Researcher: The target is an acyl-CoA N-acyltransferase from Omphalotaceae: MFETDRLRLRAVREADFENLMVLFNHDRVEKMLTSGFVVPLGVKAEKELREMCSSRLLYVIIETKDNHEFVGFISLWDAQMKNRDARLGMALLPSFWGRGYATEVLRFIIDYAFRQLALHRVSLHVFGNNTAAIKVYNKVGFVQEGVQRKANWIDGKWQDVIWMAVLDEDWEASKQEGPNPKTVS

The starting nanobody, numbered sequentially along its chain, is: QVQLQESGGGLVQAGGSLRLSCAASGRTDLILTMGWFRQAPGKEREFVAAIRWIIGGTYDADSVKGRFAISRDNAKNTVYLQMNSLKPEDTAVYYCAASIVLGDVSDPAKYNYWGQGTQVTVSS

Modelled complex:
């Protein structure tokens, strides 16, 4: 049920916490995820991660289907149930970047969020220097809603924090088109 | 692409010590795990030790526990295998390996890049 063409989305298991700690401590990943200080993440961070995995609306591990390799995670969090709004967060190990996996997972999760969770909106933020992620989010239907100018300090430079969202009505419209032009993002 | 170069092998008397080194070059930013494997003549390649590159966790095969220690110097992109209390059965070609994926550290199929090996011979 929770599968795409190449990937499986599954519940977090105890053994995954070491893998998640590797992911979040990866220099190329941490810098693109945190608004806080880039620091080595240890026992306290692992404990917080365990609590976050159990408390969020969705927290799943992304694996390859063919050989069950750990790819990363995707999460829906900060859910505001009155407004049916949730934030999306994801990260993949760098060895899996550039294969279309993020696009593939995002399309599944967006459909799942509207179809099964009855959300009205899914939102996220992304740092301005993360141009690859911005392109993926645009491709899957996220629309920019705002910019916090120069709001995150990373590697000696101020980065914009860009806010994006996709709405249930956008998802409904995409279903009405059917198997039409595949070049429409 | 990662390249691995082992060094430090040689001949040593039983009870002695050796320190193996493995220097990594190329796309070292992708490395998640470094490991040592060994292969004696006529035997299958066997797991010796591994270290998670970023978080520093270490893993040892039971046959070397308490005698061998893996360590790293991330600034030099190098892992070390300190081998103490060597026995004739430790005689083998020792291979350094690197993984850019996560999985069972003892499974050689999870390692994407391999060195050419360095011979360790322990005389009785």
């Amino acid at each position: 049920m929770f599968e795409t063409d190449r990937l499986r989305l599954r519940a977090v298991r105890e053994a995954d916490f070491e893998n998640l700690m590797v992911l979040f401590n990866h220099d190329r990943v941490e810098k693109m995820l945190t608004s806080g200080f880039v620091v080595p993440l240890g026992v306290k961070a692992e404990k917080e991660l365990r609590e976050m995995c159990s408390s969020r609306l969705l927290y799943v591990i992304i694996e390859t289907k063919d050989n069950h390799e750990f790819v990363g995670f995707i999460s829906l969090w900060d859910a505001q149930m009155k407004n049916r709004d949730a934030r999306l967060g994801m990260a993949l190990l760098p060895s899996f970047w550039g294969r279309g996996y993020a696009t593939e997972v995002l399309r599944f999760i967006i459909d799942y969020a509207f179809r099964q969770l009855a959300l009205h909106r899914v939102s996220l933020h992304v740092f301005g220097n993360n141009t690859a992620a911005i392109k993926v989010y645009n491709k899957v239907g996220f629309v920019q809603e705002g910019v916090q100018r120069k709001a995150n300090w990373i590697d000696g430079k101020w980065q914009d924090v860009i806010w994006m969202a996709v709405l249930d009505e956008d998802w409904e419209a995409s279903k009405q088109e059917g198997p039409n032009p595949k070049t429409v993002s | 692409q990662v390249q691995l170069q082992e060094s430090g092998g040689g001949l040593v008397q039983a009870g002695g010590s050796l320190r193996l080194s493995c220097a990594a070059s190329g796309r070292t930013d992708l490395i998640l795990t470094m490991g040592w494997f060994r292969q004696a003549p006529g035997k299958e390649r066997e797991f010796v030790a591994a270290i998670r590159w970023i978080i520093g966790g270490t893993y040892d095969a039971d046959s070397v526990k308490g005698r061998f220690a893996i360590s790293r110097d991330n600034a030099k992109n190098t892992v070390y295998l300190q081998m103490n209390s060597l026995k004739p059965e430790d005689t083998a070609v020792y291979y350094c390996a690197a993984s850019i994926v996560l999985g069972d550290v003892s499974d050689p199929a999870k390692y994407n890049y391999w060195g050419q090996g360095t011979q360790v011979t322990v005389s009785s």

Modeller: All structures and changes in binding here are computed, and none is confirmed by measurement.

Researcher: What does I100S/L102Q in the binder's CDR3 do?

Modeller: Predicted affinity decreases sharply, and no reliable pose emerges. In the starting design, I100 rests against target S95 and forms a backbone hydrogen bond to it, while L102 nestles among target N19, V22, F70 and L93. Both swaps make hydrophobic side chains polar, so this variant cannot separate their effects.

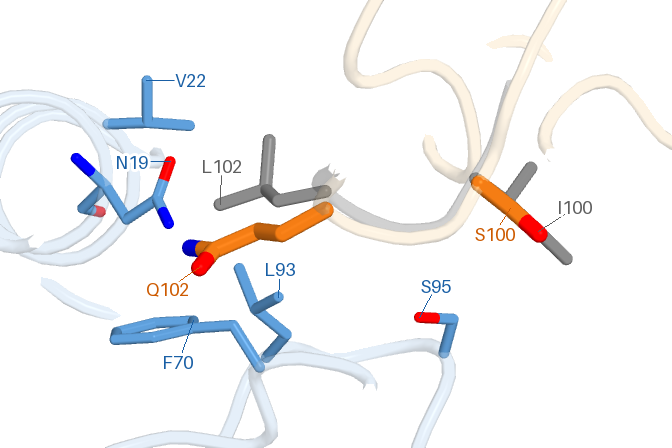
I100S/L102Q, overlaid on the earlier pose near N19, V22, F70, L93 and S95, with old side chains gray, new ones orange and target residues blue. In every panel, a dashed line is a polar contact in that particular model; a bond that most other predictions lack is treated as absent in the text.

Researcher: And L32I, in CDR1?

Modeller: Predicted affinity is lower. L32 lies against target L93, and with isoleucine the binder's placement becomes uncertain. Isoleucine is similarly hydrophobic but branches closer to the backbone, so shape probably matters here.

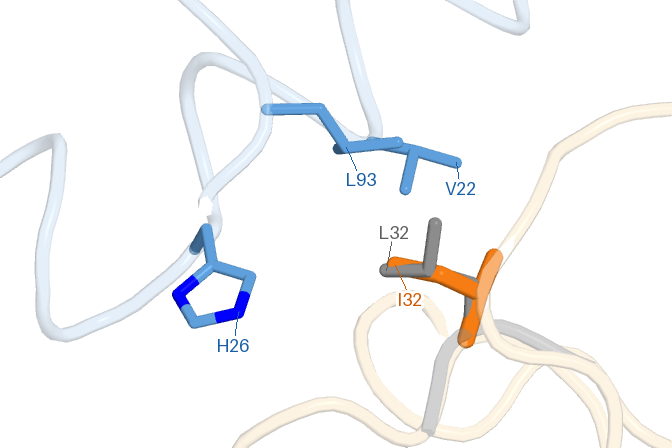
L32I beside target V22, H26 and L93.

Researcher: What about D29S/L32Y?

Modeller: The calculation strongly disfavors it and finds no convincing pose. D29 has a backbone hydrogen bond to target H26 and a salt bridge with target R28. Serine removes that charge, and tyrosine puts a large ring where leucine meets L93. Either could be responsible.

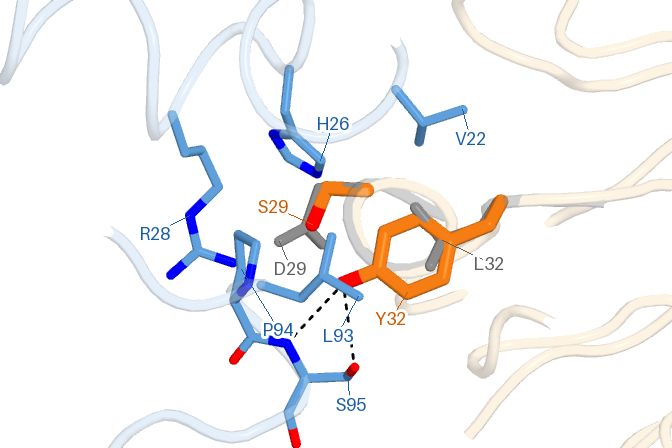
D29S/L32Y with target H26, R28, L93 and P94.

Researcher: How does L102Y fare?

Modeller: It is predicted to weaken binding greatly, leaving no dependable pose. The mostly hydrophobic patch of target V22, F70 and L93 accommodates leucine, but may lack room for a rigid ring tipped with a hydroxyl.

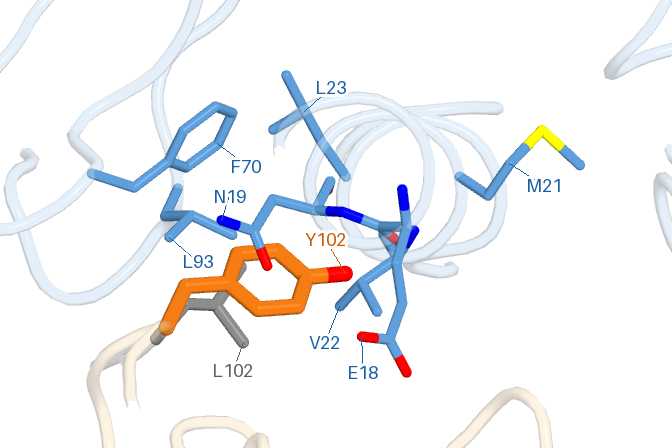
L102Y, overlaid on the earlier pose near target N19, V22, F70 and L93.

Researcher: What happens with I55V in CDR2?

Modeller: Predicted binding is reduced, and the pose is uncertain. I55 touches target E18 and V22. Valine is one carbon smaller and may not reach this helix as well.

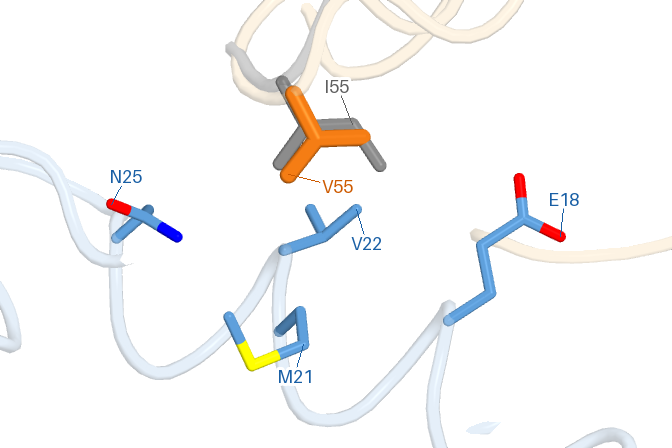
I55V facing target E18, M21, V22 and N25.

Researcher: And D29Y?

Modeller: Predicted affinity increases, making this the best design so far. Tyrosine gives up the salt bridge but keeps the backbone hydrogen bond to target H26 and lies against H26, R28 and P94. Binder R27 also no longer sits close to the like charge of target R28. Broader packing and less repulsion plausibly outweigh the lost ion pair.

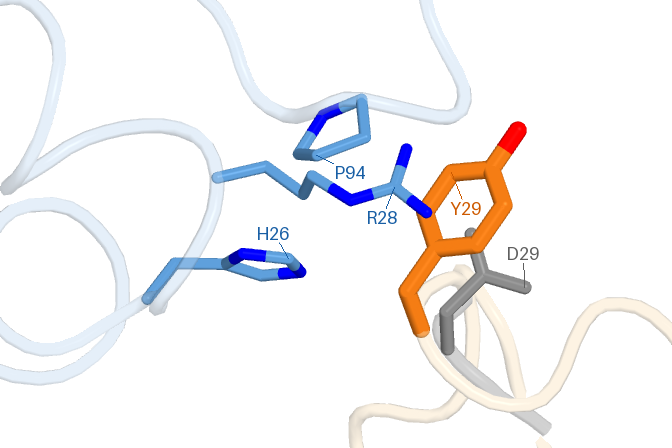
D29Y with target H26, R28 and P94.

Researcher: With Y29 carried forward, what does Y59M/L102S do?

Modeller: Predicted affinity is much lower, with no trustworthy pose. Y59, in CDR2, only grazes target E18 in the best design so far, whereas L102 fills the patch around V22, F70 and L93. The small polar serine is the likelier cause, though it is not isolated.

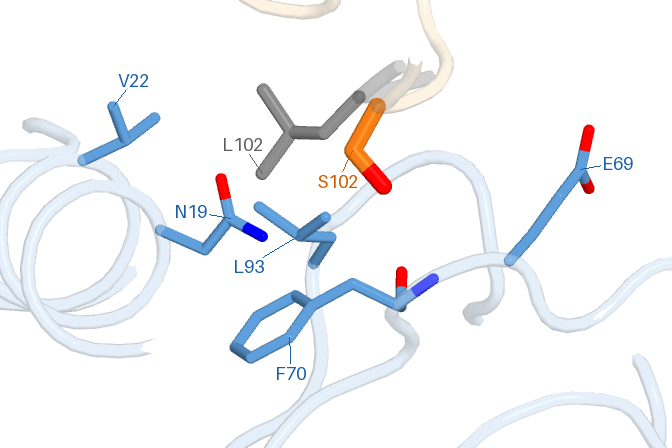
L102S, overlaid on the earlier pose near target N19, V22, F70 and L93.

Researcher: What about I54F in CDR2?

Modeller: Predicted binding is essentially unchanged, so I54 stays. Phenylalanine meets target N25 and H26 just as isoleucine does, while neighboring binder I55 trades contact with E18 for N25. The site seems to accept either hydrophobic shape.

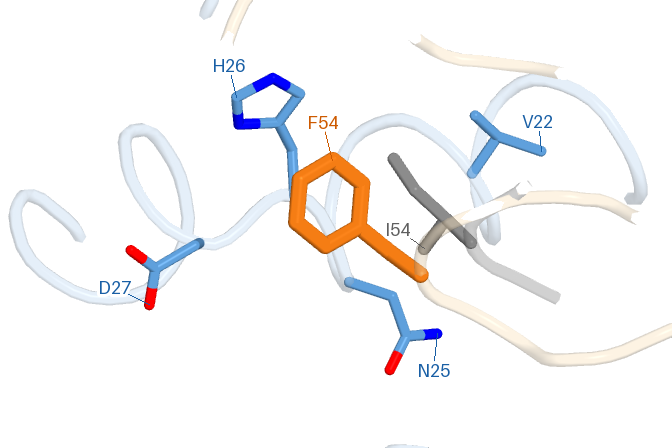
I54F beside target N25 and H26.

Researcher: And I100S alone?

Modeller: Predicted affinity is about the same, and the swap is not kept. Serine loses the packing against target S95 but retains the backbone hydrogen bond, which needs no particular side chain. That points to L102Q as the likely problem in the first variant.

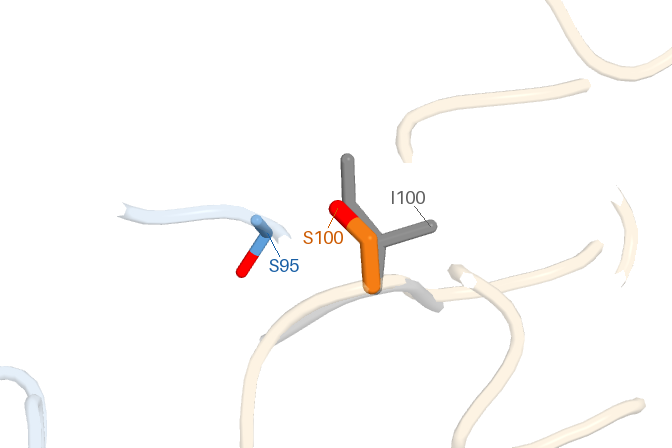
I100S next to target S95.

Researcher: How does L32M compare?

Modeller: The calculation disfavors it. Methionine still touches target L93, although binder I55 loses contact with E18. The flexible chain may fit less snugly than leucine, but the contacts do not settle the cause.

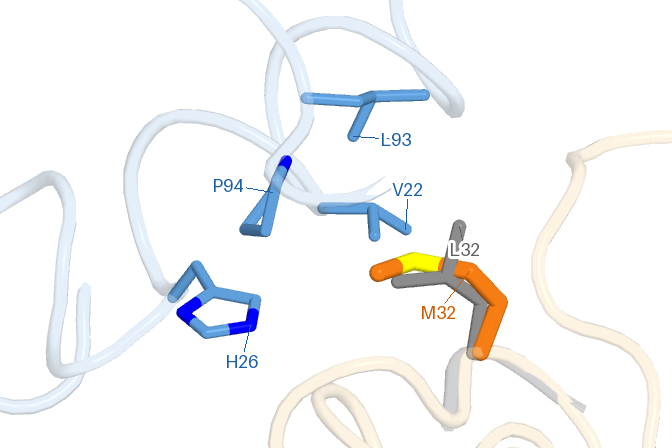
L32M with target V22, H26, L93 and P94.

Researcher: What does R52K in CDR2 do?

Modeller: It is predicted to strengthen binding and joins Y29 in the best design so far. Arginine makes only marginal contact with target E18 in the Y29 design, while lysine forms a salt bridge. Binder I54 also gains contact with V22. Both side chains are positive, so the gain probably comes from how the charge is placed.

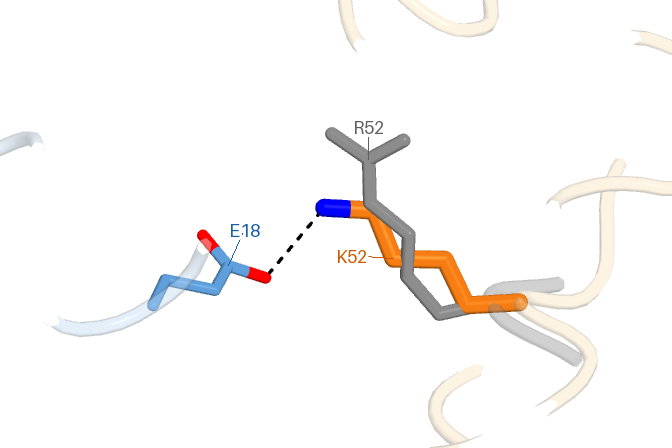
R52K facing target E18.

Researcher: And L32P?

Modeller: Predicted affinity falls steeply, and no clear pose remains. Proline lacks leucine's reach toward target L93 and constrains the backbone, which may distort CDR1.

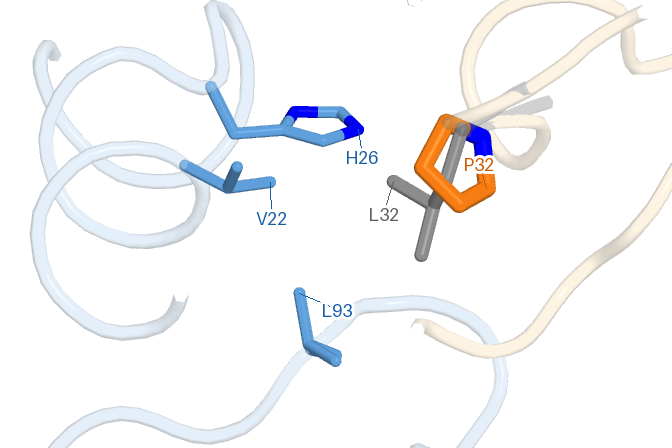
L32P, overlaid on the earlier pose near target V22, H26 and L93.

Researcher: What about I54F/G57R, both in CDR2?

Modeller: Predicted binding is improved, and both swaps enter the best design so far. Glycine has no lasting target contact, but arginine lies along target E18 and forms a salt bridge, and binder K52 now packs against E18 too. F54 keeps N25 and H26 but loses V22. Since I54F alone is neutral in an earlier design, R57 is the likelier contributor, though no variant tests G57R by itself.

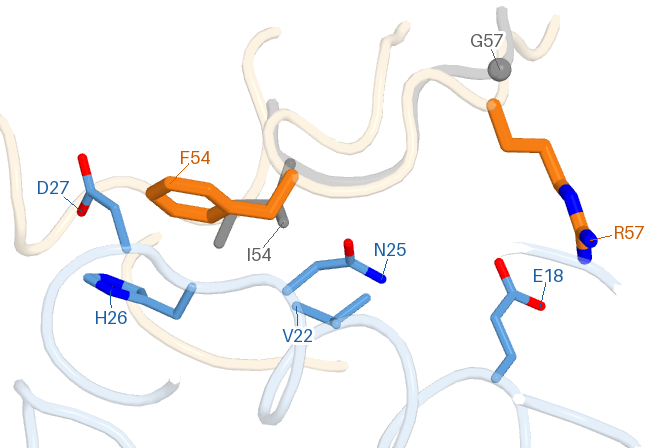
I54F/G57R with target E18, V22, N25 and H26.

Researcher: What happens with Y29D/F54I?

Modeller: Restoring these starting residues is strongly disfavored by the calculation. D29 regains its salt bridge with target R28 but loses the ring's packing on R28 and P94, and binder R27 again approaches R28. I54 recovers V22, while binder L30 loses S95 and I55 loses N25. The earlier single swaps suggest that losing Y29 matters more.

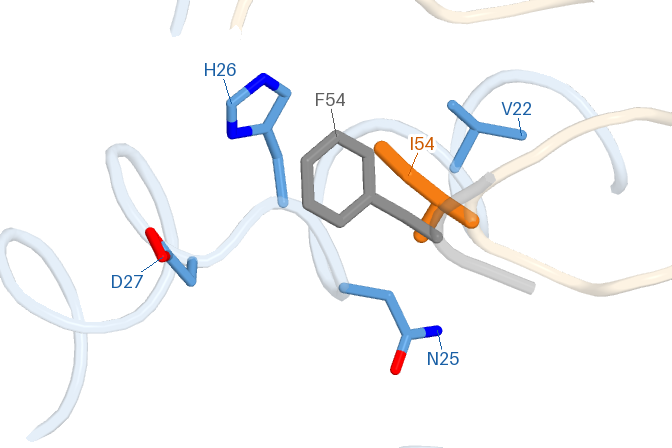
F54I beside target V22, N25 and H26.

Researcher: And I55Y/L102S?

Modeller: Predicted binding is greatly reduced, without a credible pose. I55 now spans target E18, M21, V22 and N25, where tyrosine may be too bulky. Serine also removes the hydrophobic bulk of L102, so neither swap can be blamed alone.

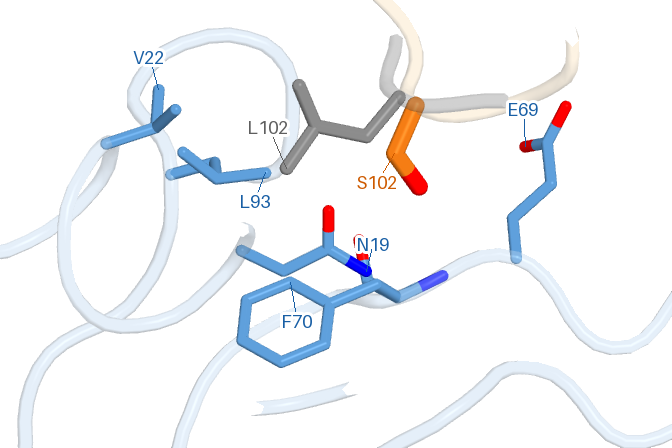
L102S, overlaid on the earlier pose near target N19, V22, F70 and L93.

Researcher: How about Y59T?

Modeller: Predicted affinity hardly changes, and Y59 stays. Tyrosine hydrogen-bonds to target E18 in the best design so far, while threonine makes no consistent contact. That bond may be dispensable because K52 and R57 already engage E18.

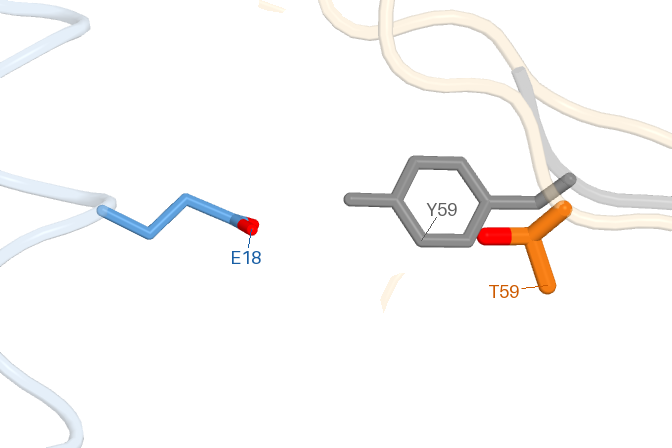
Y59T near target E18.

Researcher: And R57K?

Modeller: Predicted binding stays about level, so R57 is retained. Lysine loses arginine's packing against target E18 but preserves the salt bridge, suggesting that the charge is what counts here.

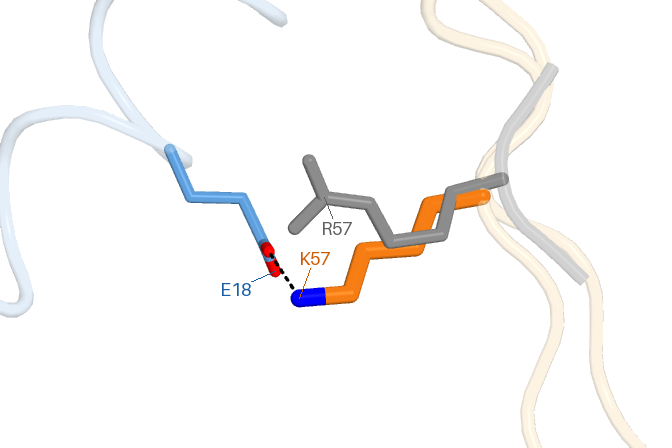
R57K facing target E18.

Researcher: What does L102G do?

Modeller: Predicted affinity decreases drastically, and the binder has no well-defined placement. Glycine removes the whole side chain that meets target N19, V22, F70 and L93, and may also loosen CDR3.

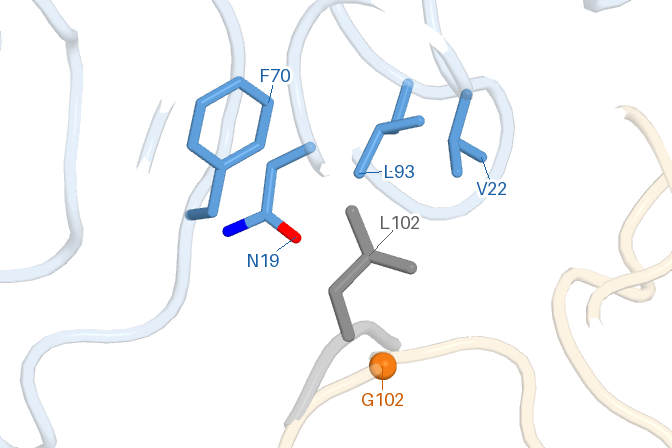
L102G, overlaid on the earlier pose near target N19, V22, F70 and L93.

Researcher: Which design is best overall?

Modeller: The one carrying D29Y/R52K/I54F/G57R, with a confidently modelled interface and much higher predicted affinity than the start. Its sequence is: QVQLQESGGGLVQAGGSLRLSCAASGRTYLILTMGWFRQAPGKEREFVAAIKWFIGRTYDADSVKGRFAISRDNAKNTVYLQMNSLKPEDTAVYYCAASIVLGDVSDPAKYNYWGQGTQVTVSS

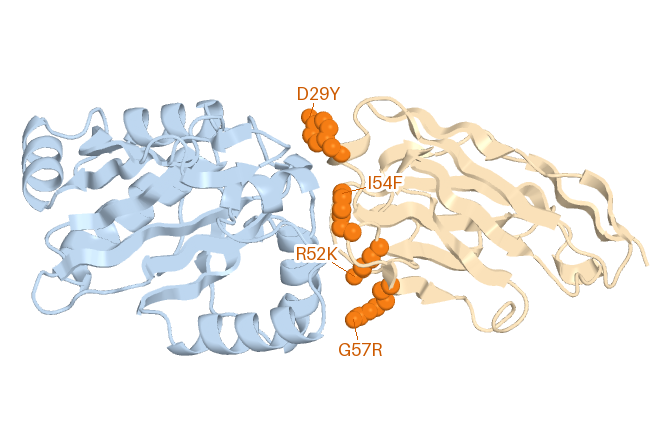
The whole final complex, with the target pale blue, the binder pale orange and side chains that differ from the start as orange spheres.

Researcher: What does this target want from a binder?

Modeller: The predictions favor well-fitted hydrophobic side chains: leucine at binder position 102 against target V22, F70 and L93, leucine at 32 against L93, and isoleucine at 55 along the helix bearing V22. They prefer tyrosine to aspartate at 29, beside target R28 and P94. They also favor positive charge facing target E18, with lysine at 52 and either arginine or lysine at 57.

Other positions look more forgiving: 54 accepts isoleucine or phenylalanine, 59 threonine, and 100 serine. Binder L30 and V101 also touch the target, but no variant probes them. The changes to avoid are those at 32, 55 and 102, where every variant tried has lower predicted affinity, even with swaps as mild as L32I and I55V.